# Side-chain substitutions in a nanobody directed at a nitrite reductase subunit

A surface made mostly of loops poses an awkward chemical problem, because it mixes nonpolar side chains, which favor burial, with backbone groups and charges that need polar partners once water is displaced. The site examined here, on the small subunit of an actinomycete NADH-dependent nitrite reductase, was such a surface. The binder was a nanobody of 121 residues. Every statement about binding rests on computed structures and outcomes, with no experimental measurement behind it.

Target sequence: MTLLHDICVWTNACAYDHLLPGRGVGVLLDDGSQAALFRLDDGSLYAVGNVDPFSGAAVMSRGIVGDRAGRVTVQSPILKQAFSLEDGSCLDDPAVSVPVYAVRVTADGLVQVGRDFQERIA

Starting nanobody: QVQLVESGGGLVQAGGSLRLSCTASGYFYNIIAMAWYRQAPGKERELVAAITSIGYRKYADSVKGRFTISRDNTKNTVSLQMDSLKPEDTAVYYCNADAENLPTGDLYEFWGQGTQVTVSS

Predicted structure:
């Protein structure tokens, strides 16, 4: 078996120009998981899991985007735990993290969110 | 709207105990987290303790080991057991709730009116 693990399943989210800097949107992925997609002030894109692991609510897209010590973060709106948008780790509790998803923009300006393809391979 | 009704404040001697209670009521909301904040004269309001709907608890460092937050999920009631009280715990204590409006999915924050706790030396 070749590197099927490295293939992403891409979901169409929205046009890039429709994202508001510093704001998040929720994206329902093909497997039923929810991503939170963010555009930062510098135009960069990140996607993390939308479920806040401390409250169990799918609210991370409503979180506050920020910076802590040069790391881009999102703060949960419930109890304010900060998560790295780069690797999903919780800065306030190193035992906790959220998933991270790939993001790309197509030639037509469509933002897509990708998760790793998980096929059972014999 | 969610209404928060606090009870249990009062005057207590240092080393004593009090139990605060807060009940949330209202239509069409899912309570995601409840918390107690406090504010002493001349100080900023600070988080004391919080509990989420899935049981995660958070405490201010100044109250760890002395205060215990609990939640009765069947009644939307949160309690704060305050043991080994110190004069520095004197403040107005406010109940707080984060709630999701069920029809819209929007998040709202609600506050109680506050209850005075006074710890005499």
């Amino acid at each position: 078996m070749t590197l099927l693990h490295d293939i992403c399943v891409w979901t169409n989210a929205c046009a890039y120009d429709h994202l508001l800097p510093g704001r998040g949107v929720g994206v329902l992925l093909d497997d039923g998981s929810q991503a939170a997609l963010f555009r930062l002030d510098d135009g960069s894109l990140y996607a993390v899991g939308n479920v806040d692991p401390f409250s169990g609510a799918a609210v991370m897209s409503r979180g506050i985007v920020g910076d802590r010590a040069g790391r881009v973060t999102v703060q949960s709106p419930i109890l304010k735990q900060a998560f790295s948008l780069e690797d999903g780790s919780c800065l306030d509790d190193p035992a906790v993290s959220v998933p991270v998803y790939a993001v790309r923009v197509t030639a037509d300006g469509l933002v897509q969110v990708g998760r790793d393809f998980q096929e059972r391979i014999a | 709207q969610v209404q928060l009704v606090e009870s249990g404040g009062g005057l207590v001697q240092a080393g004593g105990s009090l139990r605060l209670s807060c009940t949330a009521s209202g239509y069409f909301y899912n309570i995601i987290a409840m918390a107690w904040y406090r504010q002493a004269p001349g100080k900023e309001r600070e988080l004391v303790a919080a509990i989420t709907s899935i049981g995660y608890r958070k405490y201010a460092d100044s109250v760890k080991g002395r205060f215990t937050i609990s939640r009765d999920n069947t009644k939307n009631t949160v309690s704060l057991q305050m043991d080994s009280l110190k004069p520095e715990d004197t403040a107005v204590y406010y109940c707080n709730a984060d709630a999701e409006n069920l029809p819209t999915g929007d998040l709202y924050e609600f506050w109680g009116q506050g209850t005075q706790v006074t710890v005499s030396s």

Residues are numbered sequentially along each chain, without an antibody numbering scheme. On the target, the site comprised the loop residues P53 to A57, V59, R62 and P77 to L79, together with Q81 on a strand.

In the starting model, I32 of the nanobody's first complementarity-determining region (CDR1) rested against target A57 and I78. In CDR2, A50, T52, I54 and Y56 together covered target F54, S55, G56 and L79. In CDR3, the G105 backbone was hydrogen-bonded to target R62, while L107 lay against target V59, R62 and P77. Each candidate was built on the running best and compared with it. Substitutions always refer to the nanobody.

## K58R

The CDR2 substitution K58R was predicted to impair binding, and the starting design remained the running best. The lysine had only grazed target L79, yet with arginine the complex could not be modelled with confidence. Arginine keeps the positive charge but carries it on a broad, flat guanidinium group, which may have been harder to accommodate. The sparse original contact did not explain the result.

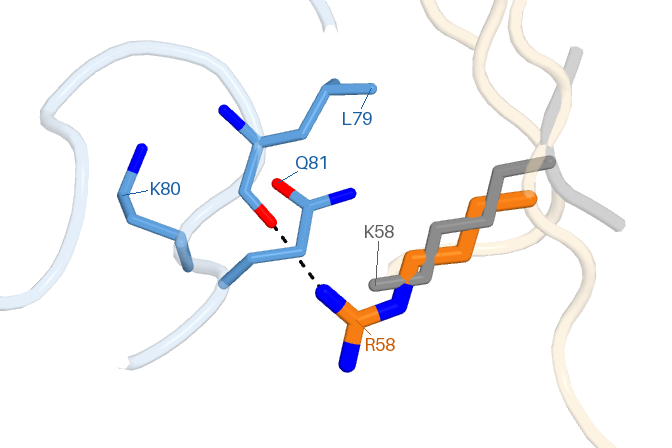
K58R beside target L79, K80 and Q81, with the old side chain in gray, the new one in orange and the target's residues in blue. The close-ups each come from a single predicted structure, whose polar contacts are dashed; the text follows the consensus of the predictions, so the two can differ.

## G105I and D106T

Together, G105I and D106T in CDR3 were expected to hurt binding and were not retained. Nanobody G105 had formed a backbone hydrogen bond to target R62, and D106 had brushed the same arginine. The candidate had no reliable modelled placement. Both new residues branch at the β-carbon, which restricts backbone conformation, and the pair also removed a negative charge near the arginine. Either effect might have mattered, and the substitutions could not be judged separately.

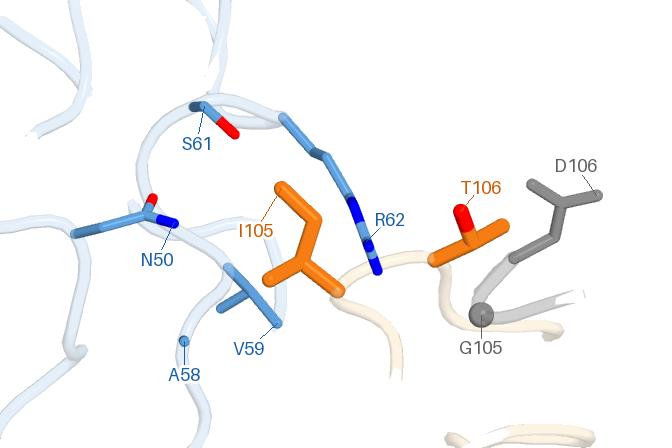
G105I and D106T, laid onto the earlier design's pose, near target V59, S61 and R62.

## P103L

P103L was predicted to improve binding, and this candidate became the running best. Neither the proline nor the leucine at this CDR3 position made a lasting contact with the target, so the contacts offered no explanation. Replacing proline frees the backbone from its ring, which may have let the loop settle more favorably.

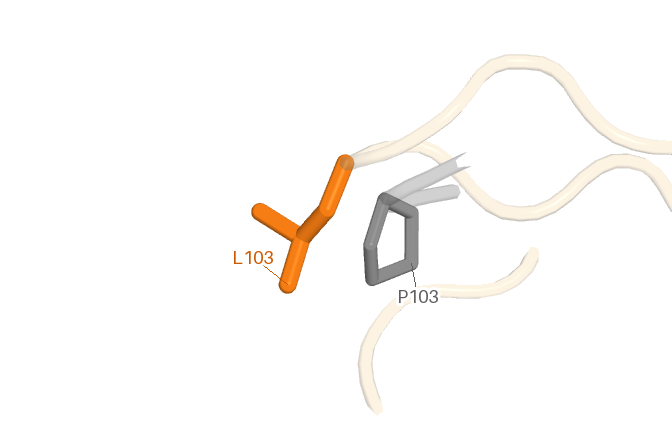
P103L, with no target residue close enough to be drawn.

## D98I

D98I, near the beginning of CDR3, was predicted to be helpful and was carried forward alongside P103L. The aspartate had made only glancing contact with target I78, whereas the isoleucine nestled against it. A carboxylate is costly to remove from water, and a hydrocarbon neighbor offers it no compensation. The gain therefore plausibly came from giving target I78 a nonpolar partner of suitable shape.

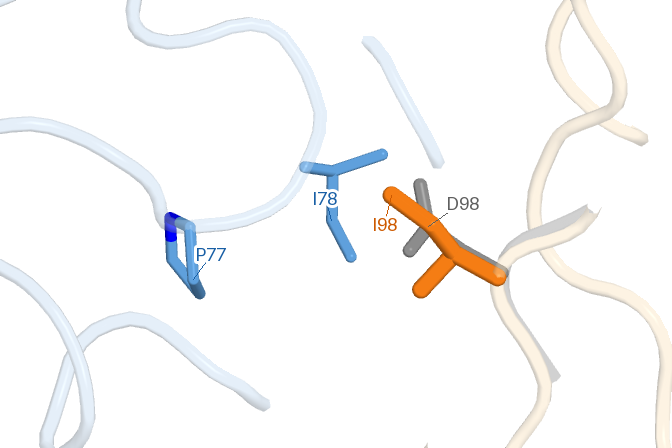
D98I next to target P77 and I78.

## A33S and Y56Q

Combining A33S in CDR1 with Y56Q in CDR2 was predicted to impair binding severely, and the pair was discarded. Nanobody position 33 lay at the fringe of target I78 with either residue. At position 56, tyrosine had lain against both target F54 and L79, but glutamine reached only F54, and nanobody A50 also lost its contact with L79. Exchanging a broad ring for a flexible polar chain probably left that leucine poorly covered, although a contribution from A33S could not be excluded.

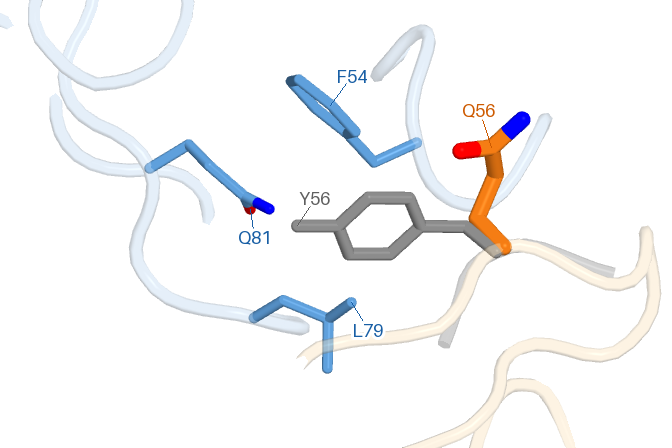
Y56Q with target F54, L79 and Q81.

## T52S

The conservative CDR2 substitution T52S was expected to hurt binding, leaving the running best unchanged. Serine preserved the threonine's hydrogen bond to the backbone of target F54 and its contact with target S55, but no longer fitted against F54 and L79. Nanobody A50 also came away from target L79, and a new contact between nanobody L107 and target I78 did not make up the difference. Since threonine differs from serine by a methyl group, that group appeared to fill useful space between the target's hydrophobic side chains.

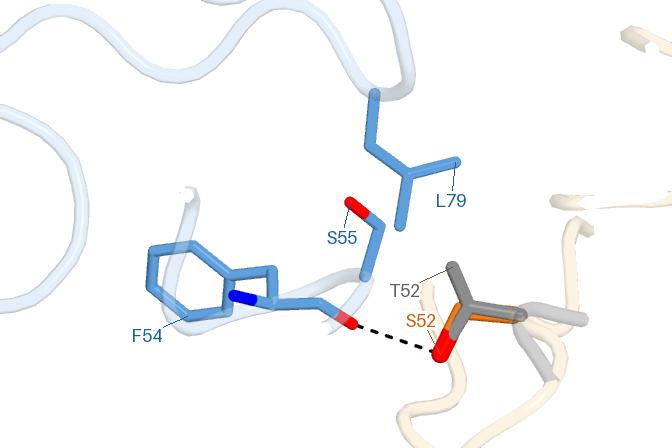
T52S among target F54, S55 and L79.

## I98L

I98L was predicted to be harmful, so isoleucine stayed. Leucine still lay against target I78, but in CDR2, nanobody I54 lost its contact with target G56. The two isomers differ in where they branch, and the altered shape may have shifted the seating of the nanobody. Nonpolar character alone did not seem sufficient at position 98.

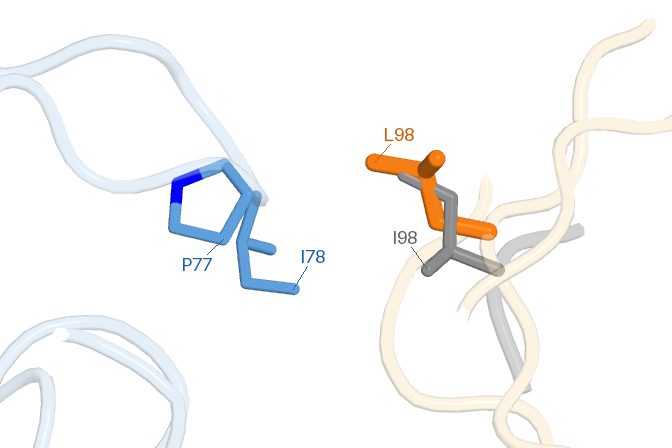
I98L alongside target P77 and I78.

## G105F and Y108G

The CDR3 pair G105F and Y108G was predicted to improve binding and entered the running best. Phenylalanine kept the backbone hydrogen bond that glycine had made to target R62, without adding a steady contact through its ring. Position 108 had no persistent target contact before or after, and nanobody L107 ceased to lie against R62.

These contacts did not account for the gain, and neither substitution could be credited alone. A rearrangement within CDR3 was one possibility. The result did suggest that the earlier setback with G105I and D106T had not reflected a strict need for glycine.

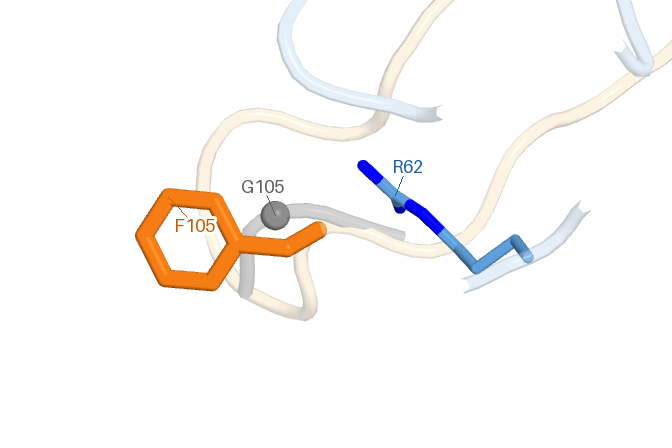
G105F beside target R62.

## I98A and D106L

A large impairment of binding was predicted for I98A with D106L, and neither was kept. In the running best, nanobody I98 rested on target I78 and D106 lay at the edge of target R62. After these CDR3 substitutions, no trustworthy arrangement of the complex emerged. Alanine may have been too short to cover I78, while leucine removed a charge complementary to R62. Both candidates that replaced D106 had lacked a dependable model, but each carried another substitution, so the aspartate's importance remained uncertain.

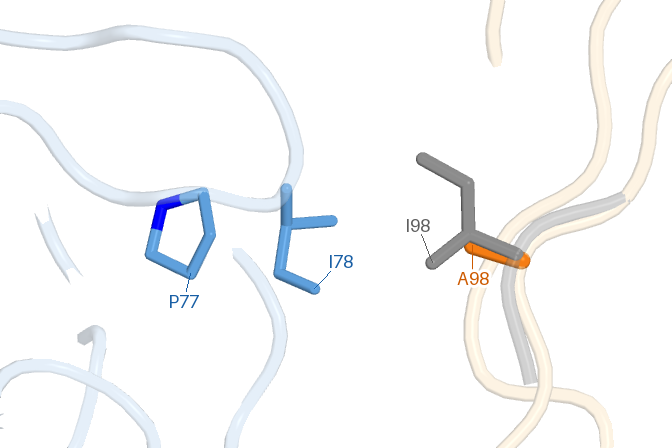
I98A, laid onto the earlier design's pose, near target P77 and I78.

## K58L and L107Y

K58L in CDR2 and L107Y in CDR3 were together expected to hurt binding badly and were set aside. By this stage, nanobody K58 donated a hydrogen bond to the backbone of target L79, and nanobody E100 formed a salt bridge with target R62. Leucine, whose side chain cannot form hydrogen bonds, merely skimmed target L79 and Q81.

At position 107, tyrosine kept the contact with target P77 but exchanged V59 for R62, and the E100 salt bridge disappeared. The larger ring may have intruded on the arginine. Because both loops lost a polar interaction, the penalty could not be assigned to either substitution.

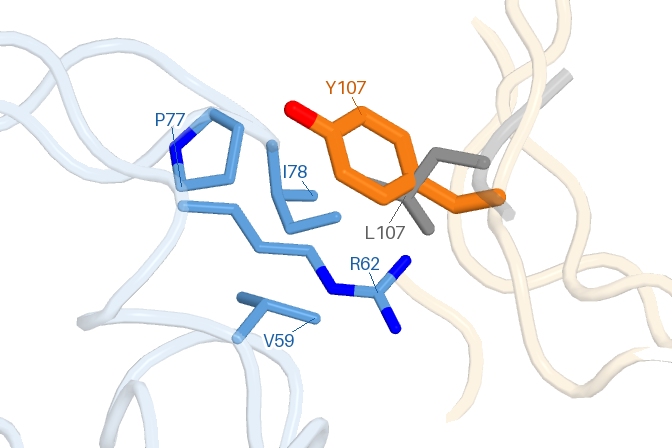
L107Y with target V59, R62, P77 and I78.

## Y56L

On its own, Y56L was predicted to be very harmful and was not adopted. Like glutamine before it, leucine kept the tyrosine's contact with target F54 but lost that with target L79. As leucine is strongly hydrophobic, the likely shortcoming was one of reach and shape: it could not span the surface that the ring had covered.

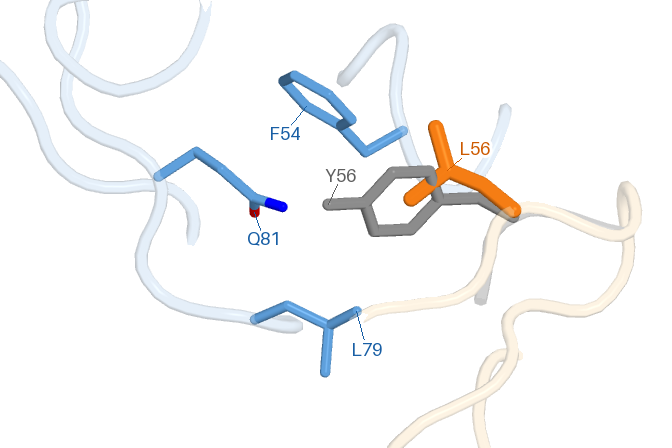
Y56L near target F54, L79 and Q81.

## I54F

In CDR2, I54F was predicted to impair binding substantially, and the running best stood. The isoleucine had lain along target F54, S55 and G56. The new phenylalanine retained these neighbors and also reached target P53, so lost contacts could not explain the outcome. A rigid ring may have fitted this stretch of small residues and backbone less comfortably than a compact aliphatic group did.

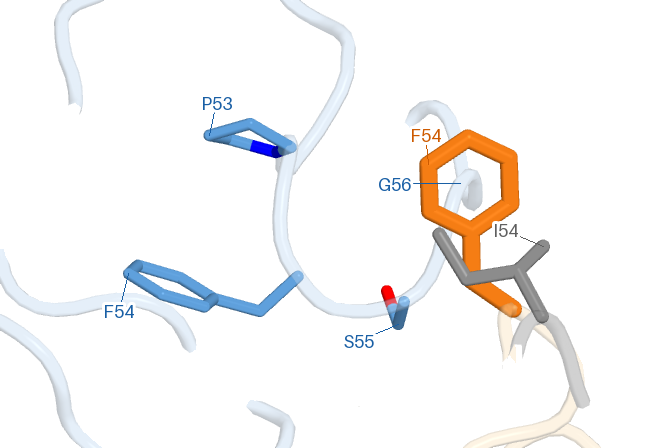
Nanobody I54F against target P53, F54, S55 and G56.

## Y56F

Y56F was predicted to be harmless, with essentially no change in binding, and tyrosine was retained. Phenylalanine contacted both target F54 and L79, just as tyrosine had. Set beside the leucine result, this suggested that the aromatic ring did the work at nanobody position 56 and that the hydroxyl was dispensable.

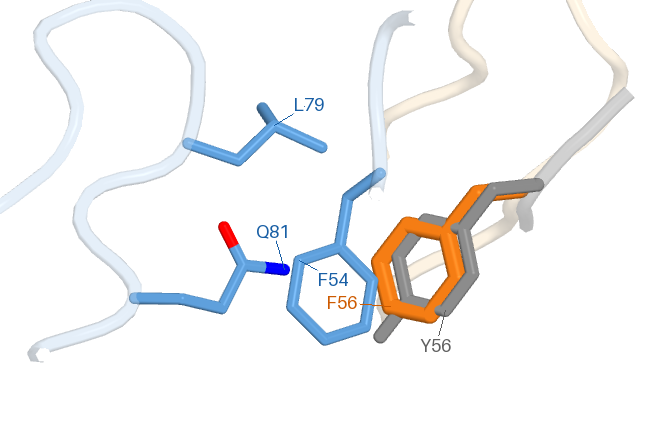
Y56F beside target F54, L79 and Q81.

## Y56S and I98Y

Pairing Y56S in CDR2 with I98Y in CDR3 was expected to hurt binding greatly, and the candidate was dropped. Serine still touched target F54 and gained a hydrogen bond to its backbone, but gave up target L79. Tyrosine at position 98 kept the contact with target I78 and added hydrogen bonds to target K80 and the backbone of P77.

Elsewhere, nanobody A50 parted from target L79, nanobody I54 parted from target G56, and the salt bridge from nanobody E100 to target R62 was lost. The new hydrogen bonds apparently did not repay these losses. The outcome agreed with the other nonaromatic replacements of Y56, although I98Y may have contributed.

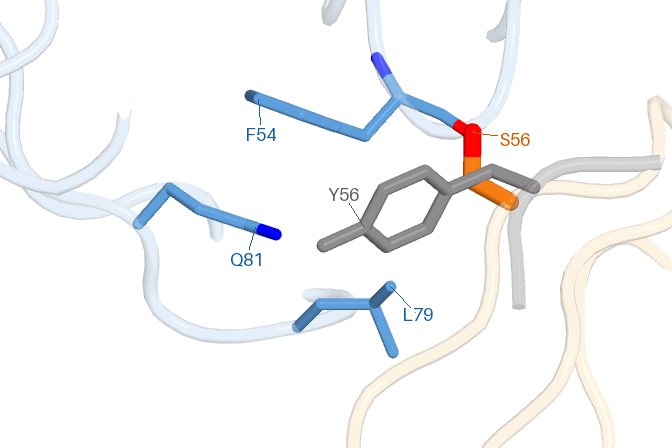
Y56S with target F54, L79 and Q81.

## T52H

T52H was predicted to be strongly harmful and was not carried forward. The threonine had been hydrogen-bonded to the backbone of target F54 while fitting against target F54, S55 and L79. With histidine, the nanobody could not be placed reliably. An imidazole ring was probably too large for this space, just as serine had seemed too small to fill it.

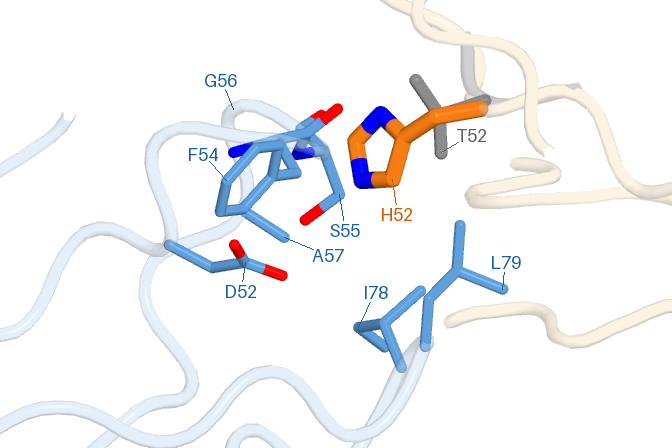
T52H, laid onto the earlier design's pose, among target residues including F54, S55, I78 and L79.

## The resulting design

The best design overall carried D98I, P103L, G105F and Y108G, all in CDR3. It was predicted to bind far better than the starting nanobody, although its modelled interface was only moderately confident.

Final nanobody: QVQLVESGGGLVQAGGSLRLSCTASGYFYNIIAMAWYRQAPGKERELVAAITSIGYRKYADSVKGRFTISRDNTKNTVSLQMDSLKPEDTAVYYCNAIAENLLTFDLGEFWGQGTQVTVSS

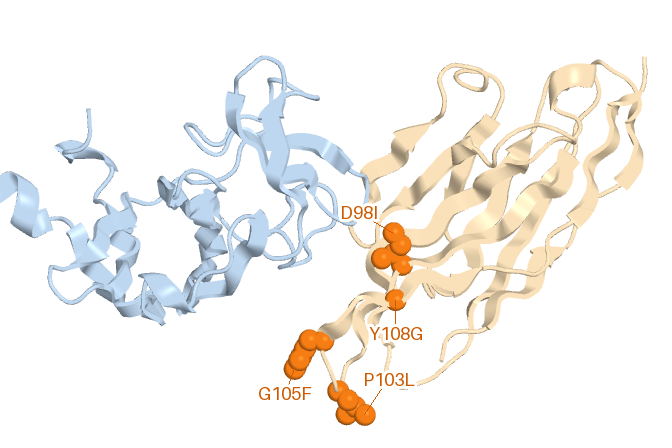
The final complex, with the target in pale blue, the nanobody in pale orange and the side chains that differ from the start as orange spheres.

## What the predictions favored at this site

The predictions favored closely fitted cover for target F54, I78 and L79. In the nanobody, this meant an aromatic ring, tyrosine or phenylalanine, at position 56, and threonine at 52 to supply both a hydrogen bond and nonpolar bulk. Isoleucine was preferred to phenylalanine at 54, and to aspartate or leucine at 98. Nanobody I32 and A50 completed this surface but were never varied.

Around that core, the favored design used nanobody K58 to bond to the target L79 backbone and L107 to cover target V59 and P77. It engaged target R62 through nanobody E100 and the F105 backbone. L103 and the F105/G108 pair were also favored, for reasons the contacts did not reveal.

The predictions argued against nonaromatic residues at nanobody position 56, serine or histidine at 52, and arginine at 58. Replacing D106 or L107 warranted caution, though those substitutions were examined only in pairs. Added contacts or hydrogen bonds were no guarantee of better predicted binding, particularly when they came at the expense of covering target L79.